Mutating an antibody Fv against an OmpA-like protein

The target was an OmpA-like domain-containing protein from Sphingobium fontiphilum: MHRRPIFALVMLWATMTSPAAAMSVNFGPVYVRFEGEAGTPADQAAVANLIIAIMSMFPDDNATICSIPSSSKEGAKRRAIVRDLLIAGHIAPSRLETIEFCKESWMSGKDPKGSVMVILNWLKSD

The starting Fv, with VH and VL each numbered sequentially, was: VH: EVQLQQSGAELVKPGASVKLSCTASGFTLARYLIHWVKQRPEQGLEWIGRILAAVNYIKYDPKFQGKATITADTSSNAAYLQLSSLTSEDTAVYFCARASRGFDYWGQGTLVTVSS VL: DIVLTQSPASLAVSLGQRATISCRASESLDLNGVNQLHWYQQKPGQPPKLLIYRASKLASGIPTRFSGSGSRTDFTLTINPVEADDVATYYCQQDFFVPLAFGGGTKLEIK

In silico complex, binder last:
């Protein structure tokens, strides 16, 4: 468990930002696509690798995984694919929350249908 | 002490390009989202885009796609904004800012004046 | 794209009185009970300065006469009491949806 930033380099960063030690970074939603030409397994892996890199850099932050509605019945399978990719990248399961559908307040109306949204750097209440 | 120091004012001709710098001290720039913000004379604030250099993540407002290029140099602890094909509409002060809980630290701004 | 509408565009307030500035968002800014709306003060020739983050949290070094309230789409910045040093333009800003957006600004003057 990384209760603290990586010792040598991240510790310098953490000490320089005290007491603003809330190291969350708001990226907004990131989408893993499953429909259309951008929905290949290679594209899914590339986006997952970006998410893994960000979450590894900010080890105290969590992520929420949810489906953008579509006519497909593959939502649960698609969410599981994304979750499994992140776990394979060594993201602790306790850092991942899965819910069936993204809240409407999280969506822009132009969200890719059938995609899986990942909300990074989920902020806990101070 | 956290600071963002921006490069000096630029007077440039239409059609040219300019590259503005934003150098961080007191923190590792690559570990934070760095934003660029435009302010035309006597006008409000306009978001251009952001970079998280540690993971090569860059995002732009679509209005600035092709106009603005955001880069960073981890070894110099600096971020850059390049503006291309300059017109009078690009005359403005350009700010860089660090984000954590809101935009908590801002550079002093760089005035770019585009005149013939 | 999210539109932030500030009102009024300008405001004149007597020293010692209360100033109230409104910001309305075209979409809810609530992310699981945390509102992604921030307030900045800008004086001529200076960069913006963070006052309030996440709708209601006071930024470091900011006097307690500044406060923020509201949720979802309706937000308020309150300055009470107004002091001479508060002459500035105030901006709201959302940082959840890309592109990020600022409100149009509210100029505060002393009456």
């Amino acid at each position: 468990m990384h209760r603290r930033p990586i010792f040598a380099l991240v510790m310098l960063w953490a000490t320089m930002t005290s007491p603003a030690a809330a190291m969350s970074v708001n990226f907004g939603p990131v989408y893993v696509r499953f429909e259309g030409e951008a929905g290949t397994p290679a594209d899914q892996a590339a986006v997952a690798n970006l998410i893994i890199a960000i979450m590894s850099m900010f080890p105290d932050d969590n992520a929420t995984i949810c489906s953008i509605p579509s006519s497909s019945k593959e939502g649960a399978k698609r969410r599981a694919i994304v979750r499994d990719l992140l776990i394979a990248g060594h993201i602790a399961p306790s850092r991942l929350e899965t819910i069936e559908f993204c809240k409407e307040s999280w969506m822009s109306g132009k969200d890719p249908k059938g995609s899986v949204m990942v909300i990074l750097n989920w902020l806990k209440s101070d | 002490e956290v600071q963002l120091q921006q490069s000096g004012a630029e007077l440039v001709k239409p059609g040219a390009s300019v590259k503005l710098s934003c150098t961080a001290s007191g923190f590792t720039l690559a570990r934070y989202l760095i934003h660029w913000v435009k302010q035309r004379p006597e006008q409000g604030l306009e978001w251009i885009g952001r970079i998280l250099a540690a993971v090569n993540y860059i995002k732009y407002d679509p209005k600035f796609q092709g106009k603005a290029t955001i880069t960073a140099d981890t070894s110099s602890n600096a971020a850059y904004l390049q503006l291309s094909s300059l017109t009078s509409e690009d005359t403005a002060v350009y700010f860089c800012a660090r984000a954590s809980r809101g935009f908590d630290y801002w550079g002093q701004g760089t005035l770019v004046t585009v005149s013939s | 794209d999210i539109v932030l509408t500030q009102s009024p565009a300008s405001l004149a307030v007597s020293l010692g009185q209360r100033a109230t500035i409104s910001c309305r968002a075209s979409e809810s800014l609530d992310l699981n009970g945390v509102n992604q709306l921030h307030w900045y003060q800008q004086k001529p020739g200076q960069p913006p300065k963070l006052l309030i983050y996440r709708a209601s949290k006071l930024a470091s070094g900011i006097p307690t006469r500044f406060s923020g309230s509201g949720s979802r789409t309706d937000f308020t910045l309150t300055i009470n009491p107004v002091e001479a040093d508060d002459v500035a333009t105030y901006y709201c800003q959302q940082d959840f949806f890309v592109p990020l957006a600022f409100g149009g600004g509210t100029k505060l003057e002393i009456k």

All structures and effects on binding here were a prediction model's estimates, presumably sensible but never measured.

The first round changed Y to L at VH position 57, where the tyrosine lay against target F27. Predicted affinity decreased sharply from the starting design, which remained the template. No reliable binding pose emerged, so the reason could only be guessed: leucine may have been a poor substitute for a flat ring beside F27.

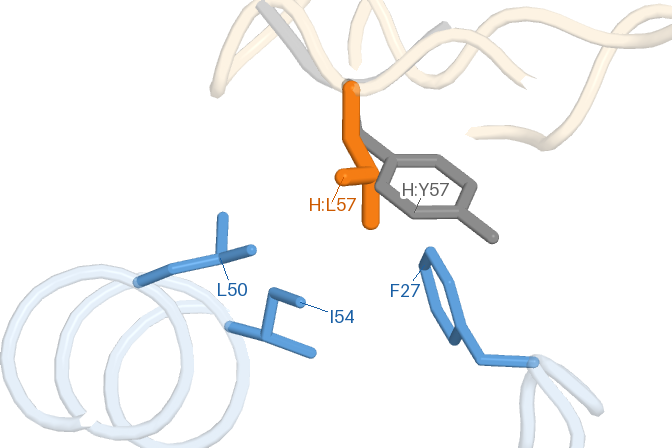
Y to L at VH position 57, overlaid on the earlier pose, with the old side chain gray, the new one orange and target F27, L50 and I54 blue. Dashes in these pictures mark polar contacts in a single prediction; a bond that most other predictions lack is treated as absent in the text.

Round two combined L to I at VH position 52 with K to M at VL position 57. The leucine had rested on target F27 and M57, while the lysine grazed target D126. The pair scored far below the template. The complex could not be modelled with confidence, and neither mutation could be blamed alone.

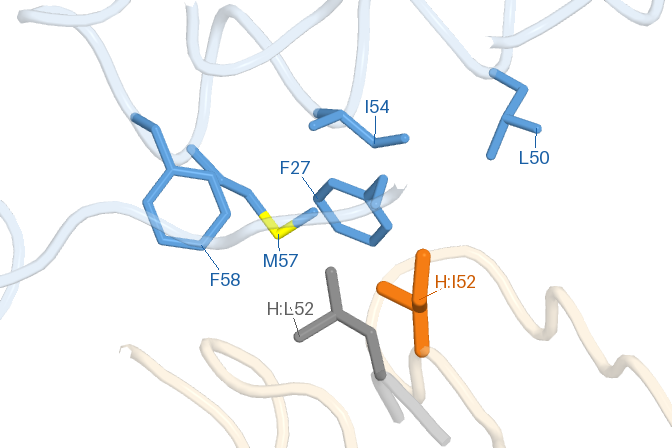
L to I at VH position 52, near target F27, M57 and F58.

Round three changed S to F at VL position 28, which touched target S105, and R to K at VL position 54, which formed a salt bridge with target D126. Predicted affinity hardly moved, and the template stayed. VL F28 still met S105, while VL K54 lost the bridge and only brushed target L123. Either both mutations mattered little or their effects cancelled.

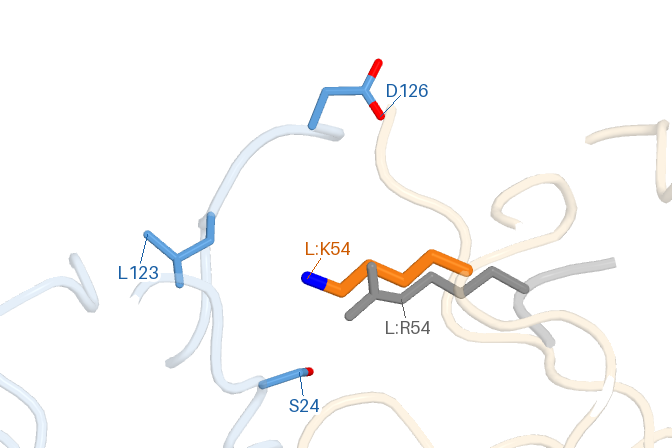
R to K at VL position 54, with target S24, L123 and D126.

In round four, D became E at VL position 30, which had only skimmed target S105 and W106. This variant scored far below the template and had no trustworthy pose. Such faint contacts did not explain the loss.

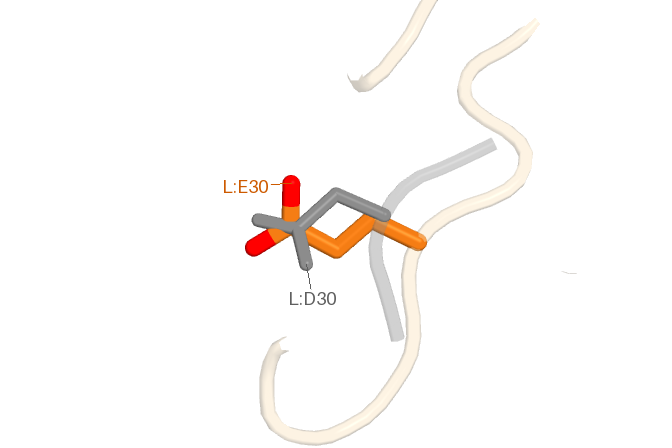
D to E at VL position 30, with no target residue near enough to draw.

Round five changed L to F at VL position 31 and F to R at VL position 96. The leucine had contacted target W106 and I119, and the phenylalanine target G28 and P29. Predicted affinity increased, and both mutations entered the template. In a shifted pose, VL F31 added target L123, while VL R96 lightly touched target S105, W106 and M107. The larger ring plausibly covered more hydrophobic surface, though its share of the gain was unknown.

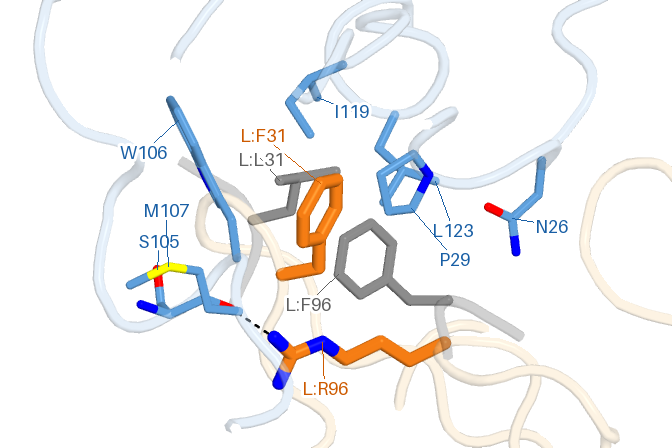
L to F at VL position 31 and F to R at VL position 96, around target P29, W106, M107, I119 and L123.

Round six changed L to F at VH position 52, against target F27 and M57, and F to L at VL position 97, against target S108. The result scored far above the template and replaced it. VH F52 additionally reached target F58, VL L97 kept S108, and the backbone of VL N32 gained a hydrogen bond to target S105. Fuller aromatic packing was a plausible cause, but either mutation could have contributed.

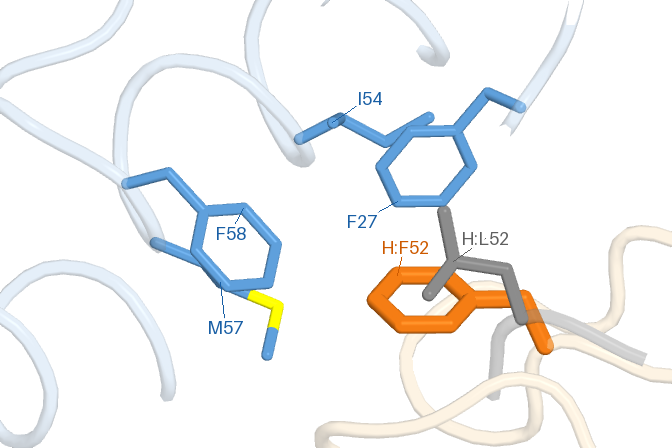
L to F at VH position 52, among target F27, I54, M57 and F58.

Round seven changed F to I at VH position 52, replacing the ring that met target F27, M57 and F58. A large decrease in predicted affinity followed, so phenylalanine stayed. Isoleucine retained only F27, suggesting that a shorter, branched side chain could not span this patch.

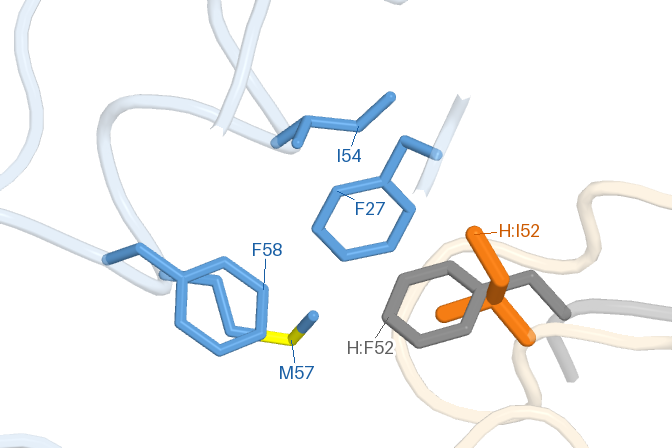
F to I at VH position 52, among target F27, I54, M57 and F58.

In round eight, N became H at VL position 32. The asparagine had lain against target W106 and hydrogen-bonded to it, besides making the backbone bond to target S105. The variant scored far below the template. Histidine touched target W106 and I119 but made neither bond, so the added packing apparently could not replace well-placed polar contacts.

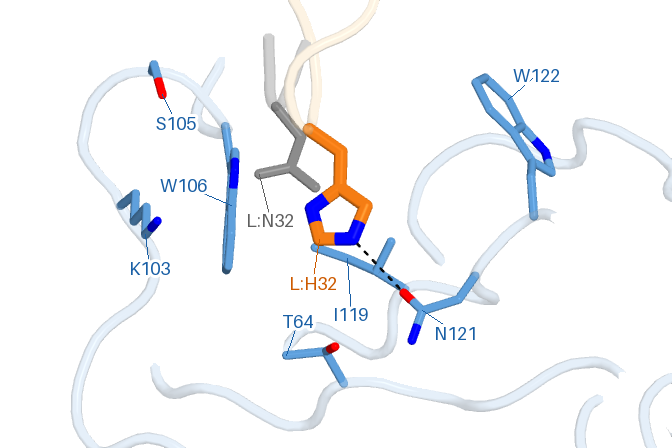
N to H at VL position 32, near target S105, W106 and I119.

Round nine changed F to M at VL position 31, whose ring sat against target P29, W106 and I119. Predicted affinity decreased, and the mutation was dropped. Methionine lost I119, and the bond from VL N32 to target S105 disappeared. A flexible chain perhaps supported this loop less well than the ring.

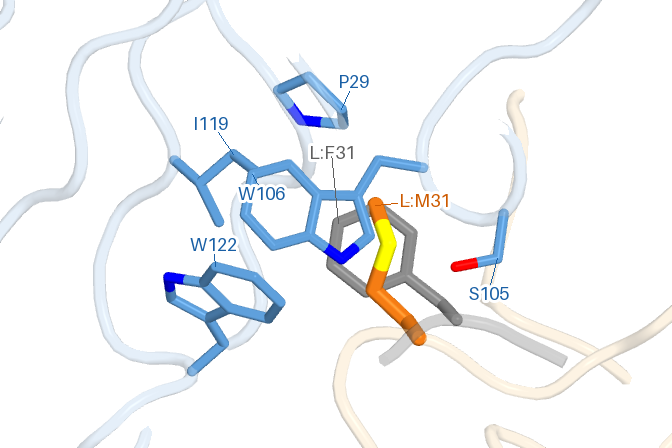
F to M at VL position 31, with target P29, S105, W106 and I119.

Round ten changed F to Y at VH position 52, in contact with target F27, M57 and F58. This scored far below the template. No dependable pose was found, but the hydrophobic patch may have offered the added hydroxyl neither room nor a bonding partner.

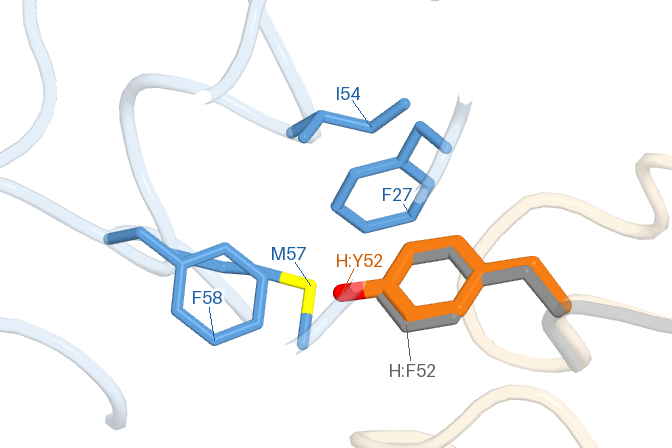
F to Y at VH position 52, overlaid on the earlier pose, with target F27, I54, M57 and F58.

In round eleven, D became E at VL position 95, which by then scarcely reached target N26. Predicted affinity increased, making this the template. VL E95 hydrogen-bonded to N26 through its own backbone, and VH R101 settled against target D126. With the charge unchanged, the longer side chain probably helped indirectly, by adjusting how the loop sat.

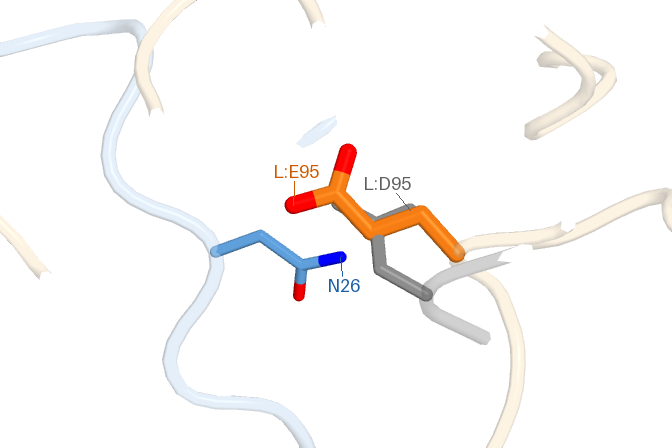
D to E at VL position 95, beside target N26.

Round twelve paired R to A at VH position 50 with L to K at VL position 97. The arginine had hydrogen-bonded to the backbone of target F27, and the leucine had touched target S108. Predicted affinity decreased steeply, and neither mutation was kept. The pose was uncertain. Alanine could not supply that bond, and lysine put a charge at a packing site, so either might have been responsible.

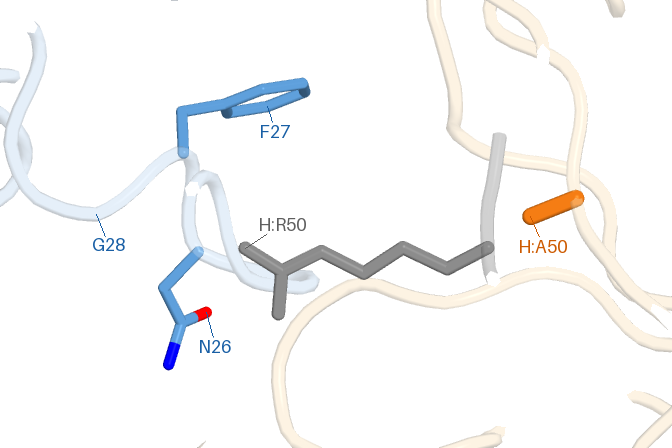
R to A at VH position 50, with target N26, F27 and G28.

Round thirteen changed Y to F at VH position 57, then touching target F27 and L50, and F to W at VL position 31, touching target P29, W106 and I119. Together they scored below the template. VH F57 kept its contacts and added target V30, whereas VL W31 lost P29 and VL N32 lost its bond to target S105. This hinted that tryptophan was too bulky, without clearing the VH mutation.

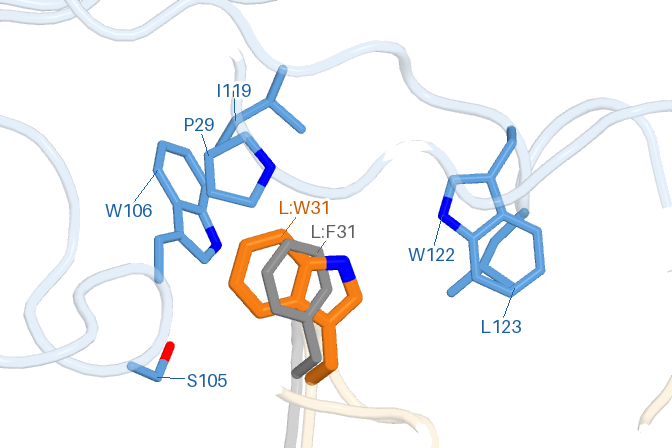
F to W at VL position 31, with target P29, S105, W106 and I119.

Round fourteen changed S to N at VH position 100, which had no stable target contact, and D to Y at VL position 30, which grazed target S105. Predicted affinity decreased, leaving the template in place. VH N100 bonded to the backbone of target S24 and VL Y30 leaned on S105, but VL N32 again lost its backbone bond, possibly outweighing both gains.

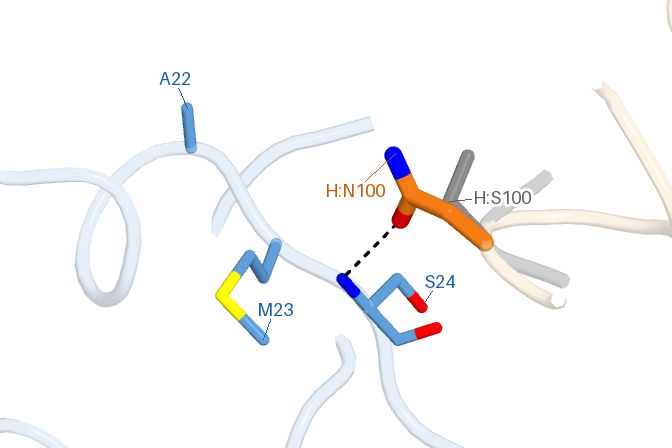
S to N at VH position 100, near target A22, M23 and S24.

Round fifteen changed V to L at VH position 55, which rested on target L50, and V to Y at VL position 34, which brushed target L123 and K124. The variant scored below the template. VH L55 traded L50 for target A53, I54 and M57, and VL Y34 lay against L123. VL R96 moved a hydrogen bond from target S105 to W106, while VL N32 and E95 lost their backbone bonds. The added bulk may have nudged these loops out of position.

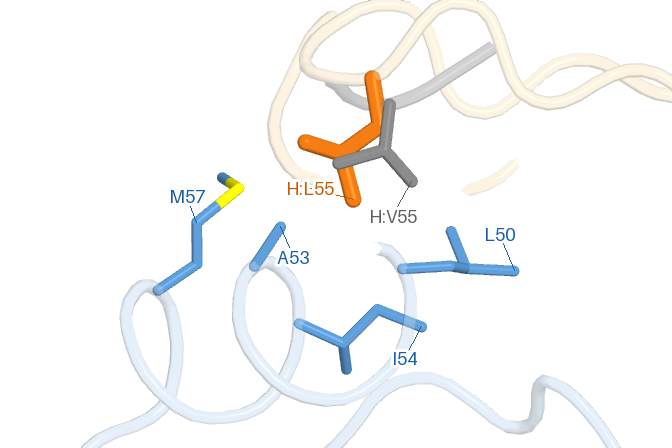
V to L at VH position 55, with target L50, A53, I54 and M57.

The best design was therefore the template from round eleven, which scored far above the start and had a confidently predicted interface. It carried VH F52 with VL F31, E95, R96 and L97: VH: EVQLQQSGAELVKPGASVKLSCTASGFTLARYLIHWVKQRPEQGLEWIGRIFAAVNYIKYDPKFQGKATITADTSSNAAYLQLSSLTSEDTAVYFCARASRGFDYWGQGTLVTVSS VL: DIVLTQSPASLAVSLGQRATISCRASESLDFNGVNQLHWYQQKPGQPPKLLIYRASKLASGIPTRFSGSGSRTDFTLTINPVEADDVATYYCQQERLVPLAFGGGTKLEIK

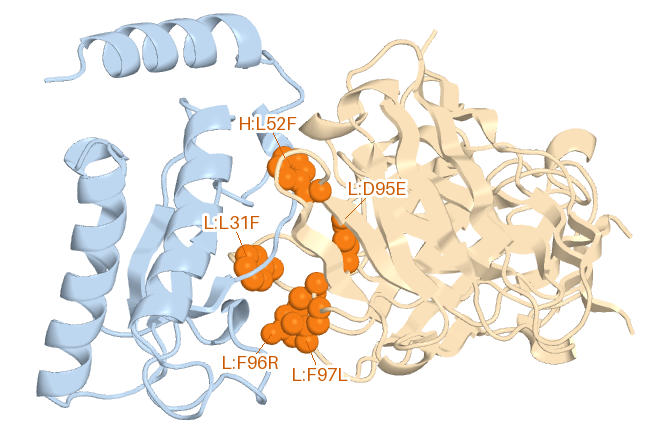
The final complex, with the target pale blue, the Fv pale orange and side chains differing from the start as orange spheres.

Overall, the predictions favored aromatic rings on two hydrophobic patches. Around target F27, M57 and F58, they preferred phenylalanine at VH position 52, with tyrosine at VH position 57 alongside F27. Against target P29, W106 and I119, they preferred phenylalanine at VL position 31. Polar contacts surrounded this packing, notably VL N32 with target S105 and W106, and VL E95 with target N26. VH R50 and VL R96 bonded to the target backbone, although neither was tested alone.

The predictions argued against isoleucine or tyrosine at VH position 52, leucine at VH position 57, glutamate at VL position 30, methionine and perhaps tryptophan at VL position 31, and histidine at VL position 32. They also disfavored extra contacts gained at the expense of the backbone bond from VL N32 to target S105, since every variant seen to lose it scored below its template.